A nanobody against ribosomal protein uL5

The binder covered a patch of beta strands and flanking loops on large ribosomal subunit protein uL5, a surface that mixes hydrophobic side chains, glycines and charged groups.

Target sequence: MNRLKEKYVKEVVPALMSKFNYKSIMQVPKIEKIVINMGVGDAVQNPKALDSAVEELTLIAGQRPVVTRAKKSIAGFRLRQGMPIGAKVTLRGERMYEFLDKLISVSLPRVRDFRGVSKKAFDGRGNYTLGIKEQLIFPEIDYDKVNKVRGMDIVIVTTANTDEEARELLALLGMPFQK

Starting nanobody sequence: EVQLVESGGGVVQPGGSLRLSCAASGFLFIVYAMHWVRQAPGKGPEWVSSIYGLSGTKLYADSVKGRFTISRDNSKNTLYLQMNSLRPEDTALYYCARTKYEGFGFPDDLSDFDYSSQGTLVTVSS

The predicted pose of the binder on its target:
């Protein structure tokens, strides 16, 4: 069992029940999935850029992403419907907890001048979005082999009904929110 | 030559509505997160709202949540901000901005924006 999943069961669930006075353990919010999106704006001009992004995201997530494709032609960029524009991976279960543990414990501390992540990036339905400016913060990425620094967005989908519940869930799991 | 050109500002009564537009060119709009920022007279810039490129996720500052709606039309390379239930404290110069990298960064650090529009004035007064 991943150490963060163990922490959720043994520490986080009781703390949430106490704080929000849930009537049953079934009401306690949990992380449902983590969705990672990496946009590749130079894919039209350089098809190898997508291959690089897919390889990097596979290493980061431990799972091969699905290629995101344009739904319509886009004027001014010679972008046709169906052309690749990015990569997306959805993590659940054990891989989800392994990724989250790595993100919190290894990758976020590598961010230059790190002051924490925003408390405000909740969508009103208990889901949190975290932007990563550089894929280089992930230990799986070899600095010497990176051709282009790429950002990504990480959406943490929870079963919480409110942003307050979701924020407490993530804080108890160790998410380093700004003070 | 990245360009962001906004429009739709004006004078409106409290409780009124305005819709801002931001036309984008010179970059692959669909993969960039886009943002609205405002600057009230005598104050520093304040983040208002963001919309992700690929996921379409929308984020709002607490001061505008429930009243403002961000949207985008990727086929027209245009960003929108629908502002409803306007208050005098919403009076500001509004501009759109793009994140300086192709993914999405969180907009708390306004130095992450590499391009912004000139701004359109919204005045809420009776």
């Amino acid at each position: 069992m991943n150490r963060l999943k163990e922490k959720y069961v043994k520490e986080v669930v009781p703390a949430l029940m106490s704080k929000f006075n849930y009537k049953s353990i079934m009401q306690v919010p949990k992380i449902e999935k983590i969705v990672i999106n990496m946009g590749v704006g130079d894919a039209v001009q350089n098809p190898k850029a997508l291959d690089s992004a897919v390889e990097e995201l596979t290493l980061i997530a431990g799972q091969r992403p699905v290629v995101t494709r344009a739904k319509k032609s886009i004027a001014g960029f010679r972008l046709r419907q169906g052309m690749p524009i990015g990569a997306k991976v959805t993590l659940r279960g054990e891989r989800m907890y392994e990724f989250l543990d790595k993100l919190i414990s290894v990758s976020l501390p590598r961010v230059r001048d790190f002051r924490g992540v925003s408390k405000k990036a909740f969508d009103g339905r208990g889901n949190y979005t975290l932007g990563i400016k550089e894929q280089l913060i992930f230990p799986e990425i070899d600095y010497d082999k990176v051709n282009k620094v790429r950002g990504m967005d990480i959406v943490i989908v929870t079963t919480a009904n409110t942003d307050e519940e979701a924020r407490e869930l993530l804080a108890l799991l160790g998410m380093p929110f700004q003070k | 030559e990245v360009q962001l050109v906004e429009s739709g500002g004006g004078v409106v009564q409290p409780g009124g509505s305005l819709r801002l537009s931001c036309a984008a060119s010179g970059f692959l709009f669909i993969v960039y997160a886009m943002h609205w920022v405002r600057q009230a007279p005598g104050k520093g810039p304040e983040w208002v709202s963001s919309i992700y490129g690929l996921s379409g996720t929308k984020l709002y500052a607490d001061s505008v949540k429930g009243r403002f709606t961000i949207s985008r039309d990727n086929s027209k390379n245009t960003l929108y901000l629908q502002m409803n239930s306007l208050r005098p404290e919403d009076t500001a110069l509004y501009y759109c901005a793009r994140t300086k990298y192709e993914g999405f960064g969180f907009p708390d650090d306004l130095s992450d924006f590499d391009y912004s529009s000139q701004g359109t004035l919204v005045t809420v007064s009776s």

Nothing here was measured: both the structures and the effects on binding were computed. Residues are numbered sequentially along each chain, without an antibody scheme. All edits were to the binder, each made on the best design so far, called the baseline.

1. The variant with Ile30 to Val and Tyr52 to Met gained predicted affinity. The shorter Val30 kept target Ile85 but lost target Ile74, while Met52 lay against target Thr129 and Asp153 as the tyrosine had. Binder Ser55 gained a hydrogen bond to that aspartate, perhaps because a flexible methionine left it more room. Neither edit could be credited alone, and both entered the baseline.

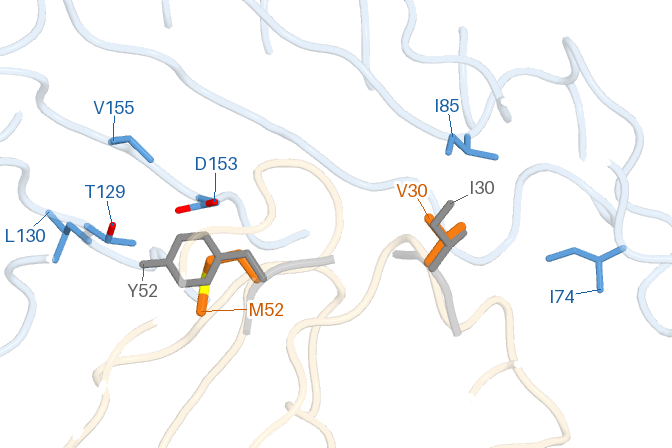
Ile30 to Val and Tyr52 to Met near target Ile85, Thr129 and Asp153, with old side chains gray, new ones orange and target residues blue. Throughout, dashed lines are the polar contacts of just the one model drawn; the text counts only contacts that most of the models share.

2. Ser55 to Thr left the binder's modelled hold looser than the baseline's. The hydrogen bond to target Asp153 gave way to a glancing contact with target Asn37, although binder Val30 reached target Ile74. The added methyl group may have turned the hydroxyl away from its partner. Serine stayed.

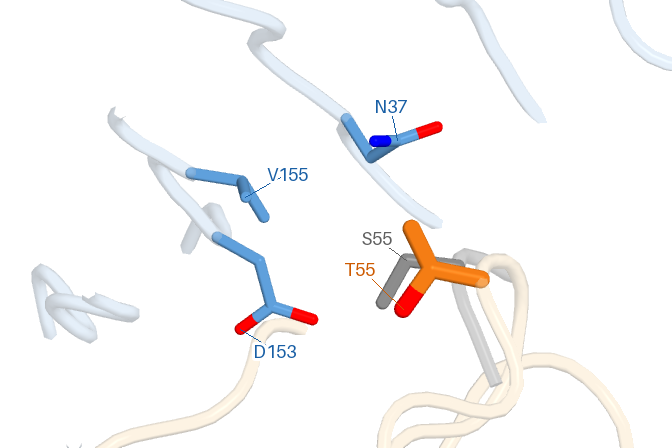
Ser55 to Thr beside target Asn37, Asp153 and Val155.

3. In our computational screen, Phe27 to Leu with Leu28 to Asn was predicted to weaken binding greatly. Phe27 had only brushed target Phe77, and Leu28 had rested on target Gly41. The new design could not be placed reliably and was dropped. A polar amide may suit that spot poorly, but the two edits were not separated.

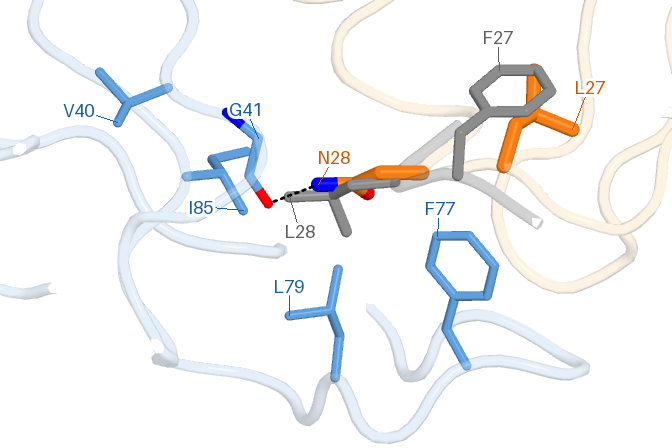
Phe27 to Leu and Leu28 to Asn near target Gly41 and Phe77.

4. The variant with Phe27 to Tyr and Ser55 to Asp lost much of its predicted affinity. No dependable binding geometry emerged, and it was discarded. Aspartate would put a negative charge where serine had bonded to target Asp153, a plausible source of repulsion, though the new hydroxyl near target Phe77 could also have contributed.

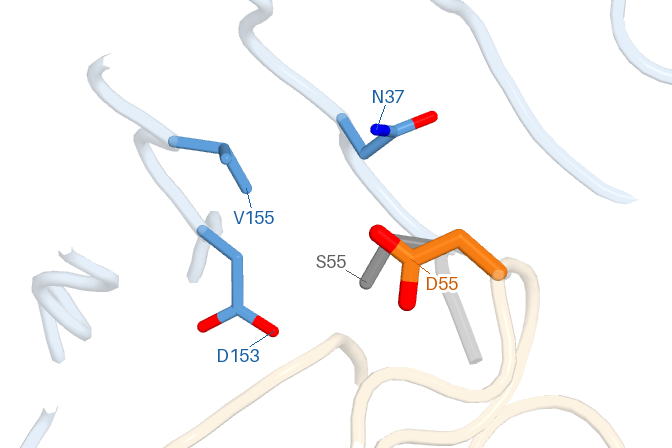
Ser55 to Asp beside target Asn37, Asp153 and Val155.

5. Ser55 to Thr with Tyr101 to Thr loosened the predicted hold relative to the baseline. Binder positions 52 and 55 both lost target Asp153, and Thr101 merely grazed target Lys133, against which the tyrosine had packed. New hydrogen bonds, from binder Asn77 to the target Ala75 backbone and from the binder Gly105 backbone to target Asp153, apparently did not compensate. Neither edit was kept.

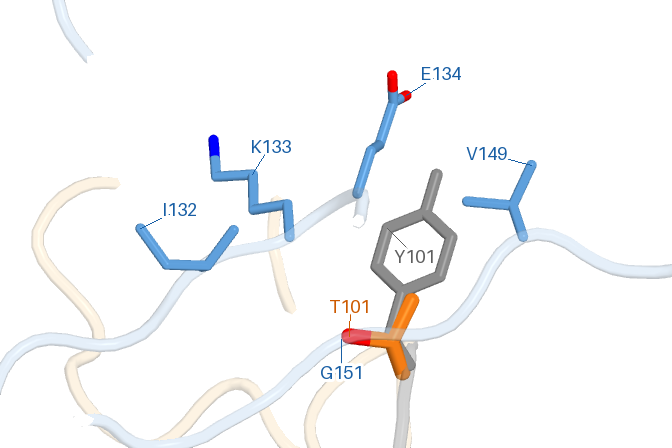
Tyr101 to Thr near target Ile132, Lys133 and Gly151.

6. Leu59 to Phe with Phe104 to Ser was predicted to weaken binding. Phe59 spread from target Ala121 onto Phe122 and Thr129, while position 104 made only light contacts before and after. Target Asp153 gained hydrogen bonds with the backbone of binder Gly103 and Gly105 but lost binder Met52 and Ser55, possibly a poor exchange. The baseline stood.

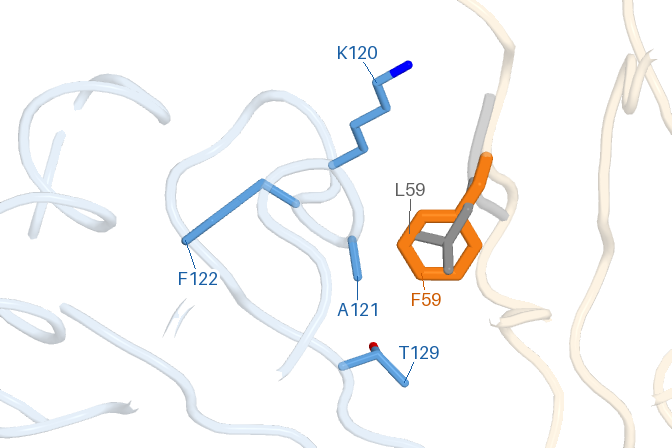
Leu59 to Phe near target Ala121, Phe122 and Thr129.

7. The variant with Phe104 to Leu and Asp112 to Ala kept about the same predicted affinity. Leu104 settled against target Gly131, Ile132 and Lys133, more closely than the phenylalanine had, while Ala112 gave up a salt bridge to that lysine. Target Asp153 again traded binder Met52 and Ser55 for Gly105. Gains and losses may have cancelled, and the edits were not carried forward.

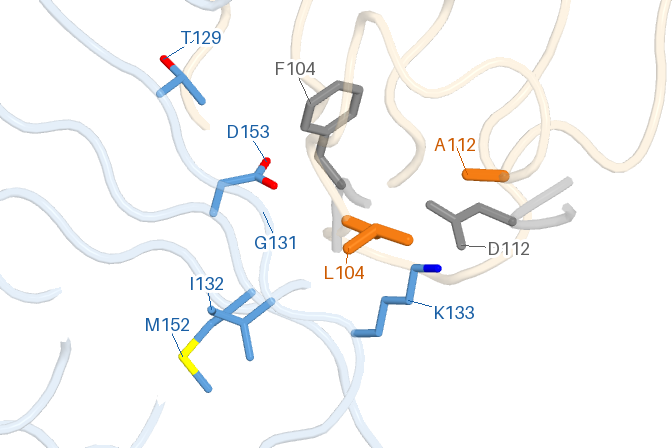
Phe104 to Leu and Asp112 to Ala near target Gly131, Ile132 and Lys133.

8. Glu102 to Arg with Pro107 to Asp left the computed hold far looser. Glu102 had touched target Gly39 and hydrogen-bonded to the target Gly41 backbone, whereas Pro107 had no consistent partner. Arginine might seem a better match for nearby target Asp42, yet the design found no reliable placement and was dropped. Losing either the hydrogen bond or the proline's stiffening of the loop could explain this.

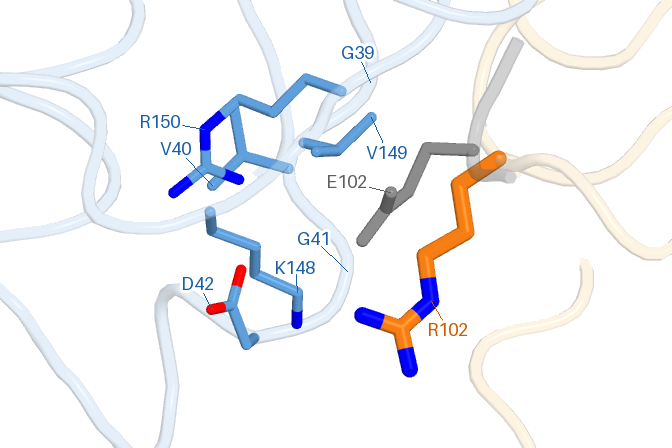
Glu102 to Arg near target Gly39, Gly41 and Asp42.

9. In our computational screen, Phe106 to Asn was predicted to strengthen binding. The ring had lain against target Val117 and Leu130, while asparagine only skimmed target Gly116, Ser118 and Gln178. Binder Asp108, however, gained a hydrogen bond to target Ser118 and contact with target Lys120, and binder Val30 reached target Ile74. The smaller, polar residue may have let its loop settle better. This design became the baseline.

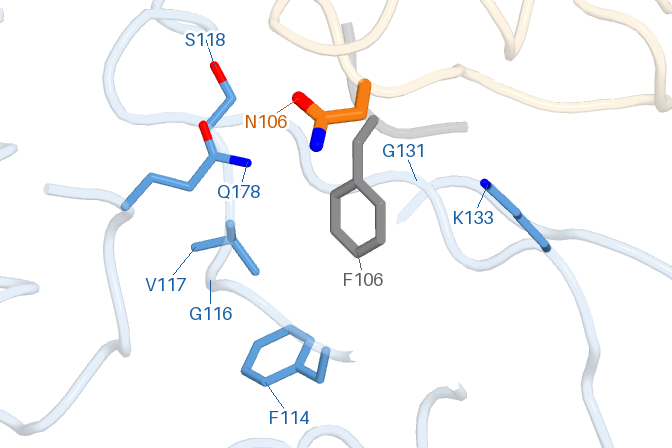
Phe106 to Asn near target Gly116, Val117, Ser118 and Gln178.

10. The variant with Ser55 to Arg and Thr57 to Val lost predicted affinity. In this baseline's model Ser55 lightly touched target Asn37. Arginine pressed against target Val35 and Asn37 but brought its charge near target Lys88, which may have outweighed the extra packing. Position 57 grazed target Thr129 and Val155 either way. Both edits were set aside.

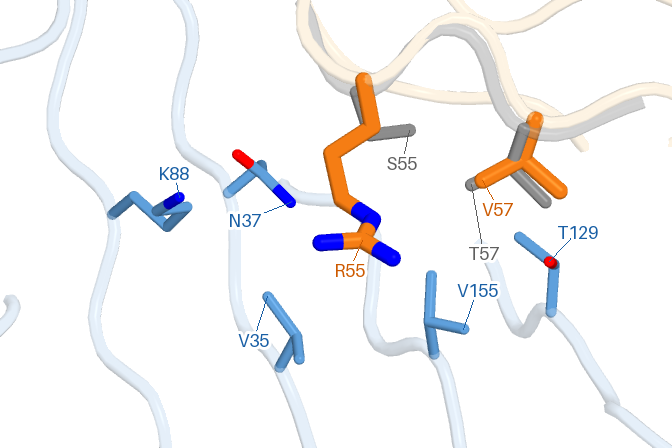
Ser55 to Arg and Thr57 to Val near target Asn37, Lys88 and Val155.

11. Thr57 to Ala with Tyr101 to Thr tightened the predicted hold over the baseline. Ala57 kept the faint contacts with target Thr129 and Val155, and Thr101 lost the tyrosine's packing against target Lys133 without finding another partner. These contacts did not explain the gain. Both edits joined the baseline.

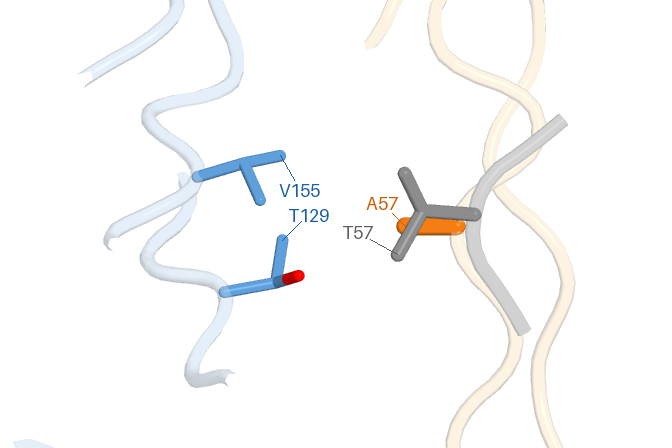
Thr57 to Ala beside target Thr129 and Val155.

12. Lys58 to Thr with Glu102 to Gly was predicted to weaken binding sharply. Position 58 stayed in marginal contact with target Phe122 and Asp123, but glycine lost the hydrogen bond to the target Gly41 backbone. That loss seemed the likelier cause, although the pairing left it unproven. Binder Leu28 newly reached target Leu79, but the design was not kept.

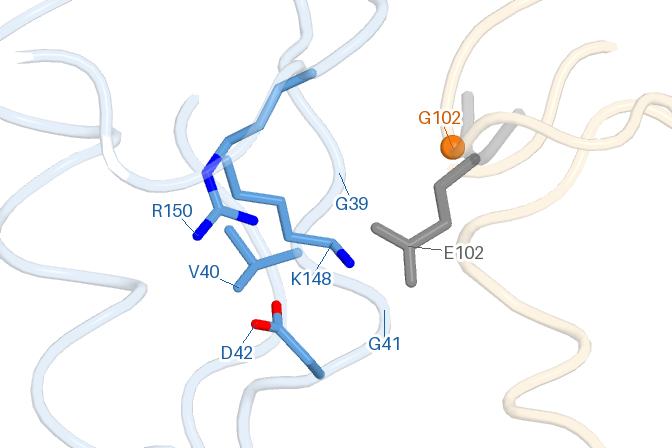
Glu102 to Gly near target Gly41, Asp42 and Arg150.

13. The Ser55 to Thr variant of the current baseline lost a great deal of predicted affinity. Threonine packed against target Asn37 and Val155, and binder Leu54 reached target Thr68, but serine's hydrogen bond to target Asp153 disappeared. As in design 2, this suggested that a well-placed hydroxyl mattered more than added bulk. Serine was retained.

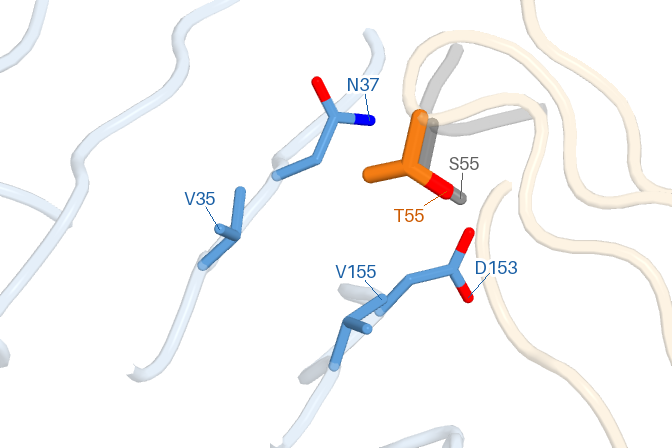
Ser55 to Thr among target Val35, Asn37, Asp153 and Val155.

14. Leu54 to Met left the modelled hold about as it was. Methionine preserved leucine's contacts with target Asn37, Gly39 and Ile85 and added target Thr68. Either hydrophobic side chain appeared to fill the site adequately, and leucine stayed.

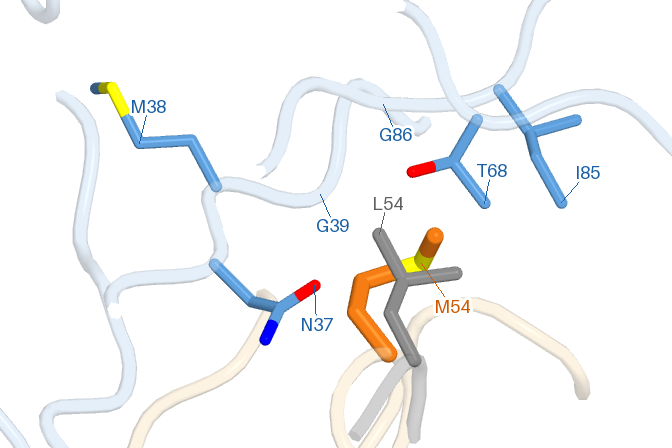
Leu54 to Met near target Asn37, Gly39, Thr68 and Ile85.

15. In our computational screen, Leu54 to Ala with Lys58 to Ile was predicted to weaken binding. Alanine still met target Asn37 but fell short of target Gly39 and Ile85. Ile58 grazed target Asp123 and lost a faint contact with target Phe122. Reduced hydrophobic cover at position 54 was a plausible cause, though not an isolated one. The baseline was unchanged.

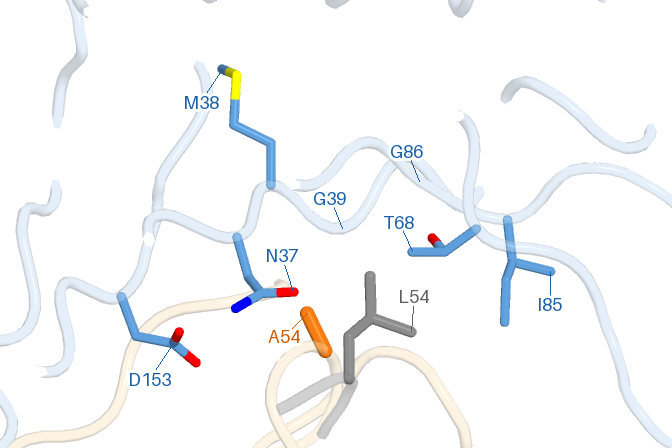
Leu54 to Ala near target Asn37, Gly39 and Ile85.

16. The Glu102 to Asp variant suffered a large loss of predicted affinity. It yielded no trustworthy complex and was discarded. Aspartate keeps the charge but is one methylene shorter, so glutamate's reach to the target Gly41 backbone probably mattered more than its charge alone.

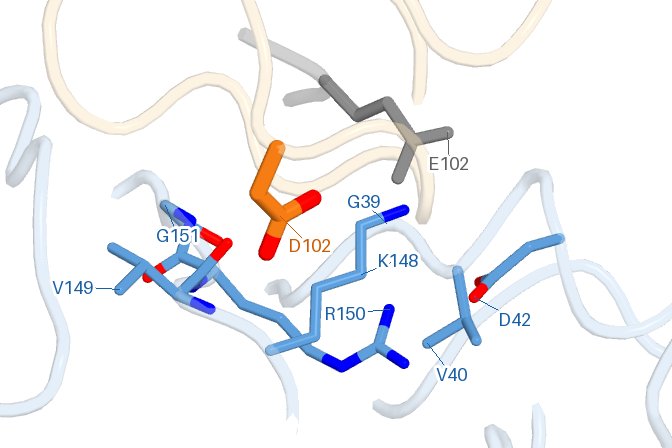
Glu102 to Asp, laid onto the earlier design's pose, near target Gly39, Asp42 and Arg150.

The best design was design 11, which carried Ile30 to Val, Tyr52 to Met, Thr57 to Ala, Tyr101 to Thr and Phe106 to Asn. It was predicted to bind far better than the start, with a confidently modelled interface.

Final sequence: EVQLVESGGGVVQPGGSLRLSCAASGFLFVVYAMHWVRQAPGKGPEWVSSIMGLSGAKLYADSVKGRFTISRDNSKNTLYLQMNSLRPEDTALYYCARTKTEGFGNPDDLSDFDYSSQGTLVTVSS

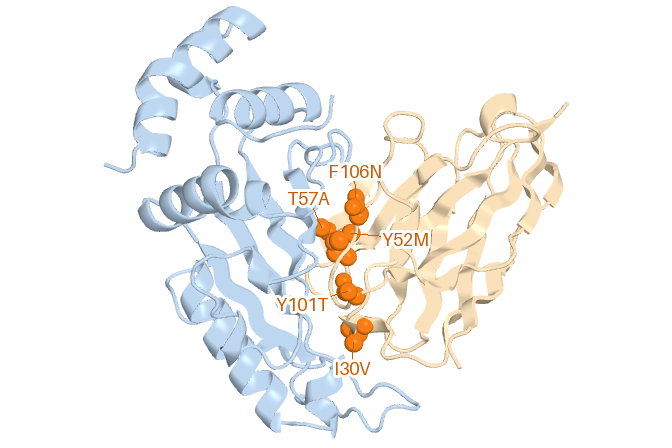
The final complex, with the target pale blue, the binder pale orange and side chains that differ from the start as orange spheres.

The predictions favored a binder with closely fitted hydrogen bonds: Glu102 to the target Gly41 backbone, and Ser55 and the Gly103 backbone to target Asp153. Hydrophobic residues surrounded these, with binder Leu28 on target Gly41 and Phe77, binder Met52 on target Thr129, and binder Val30 and a leucine or methionine at 54 on target Ile85. Binder Leu59 and Phe104 covered the surface around target Ala121 and Ile132, and the polar asparagine was preferred to phenylalanine at binder position 106. The predictions argued most directly against shortening binder Glu102 or branching binder Ser55. On the weaker evidence of paired edits, they also disfavored a charge at binder position 55, a polar residue at 28 and a very small one at 54.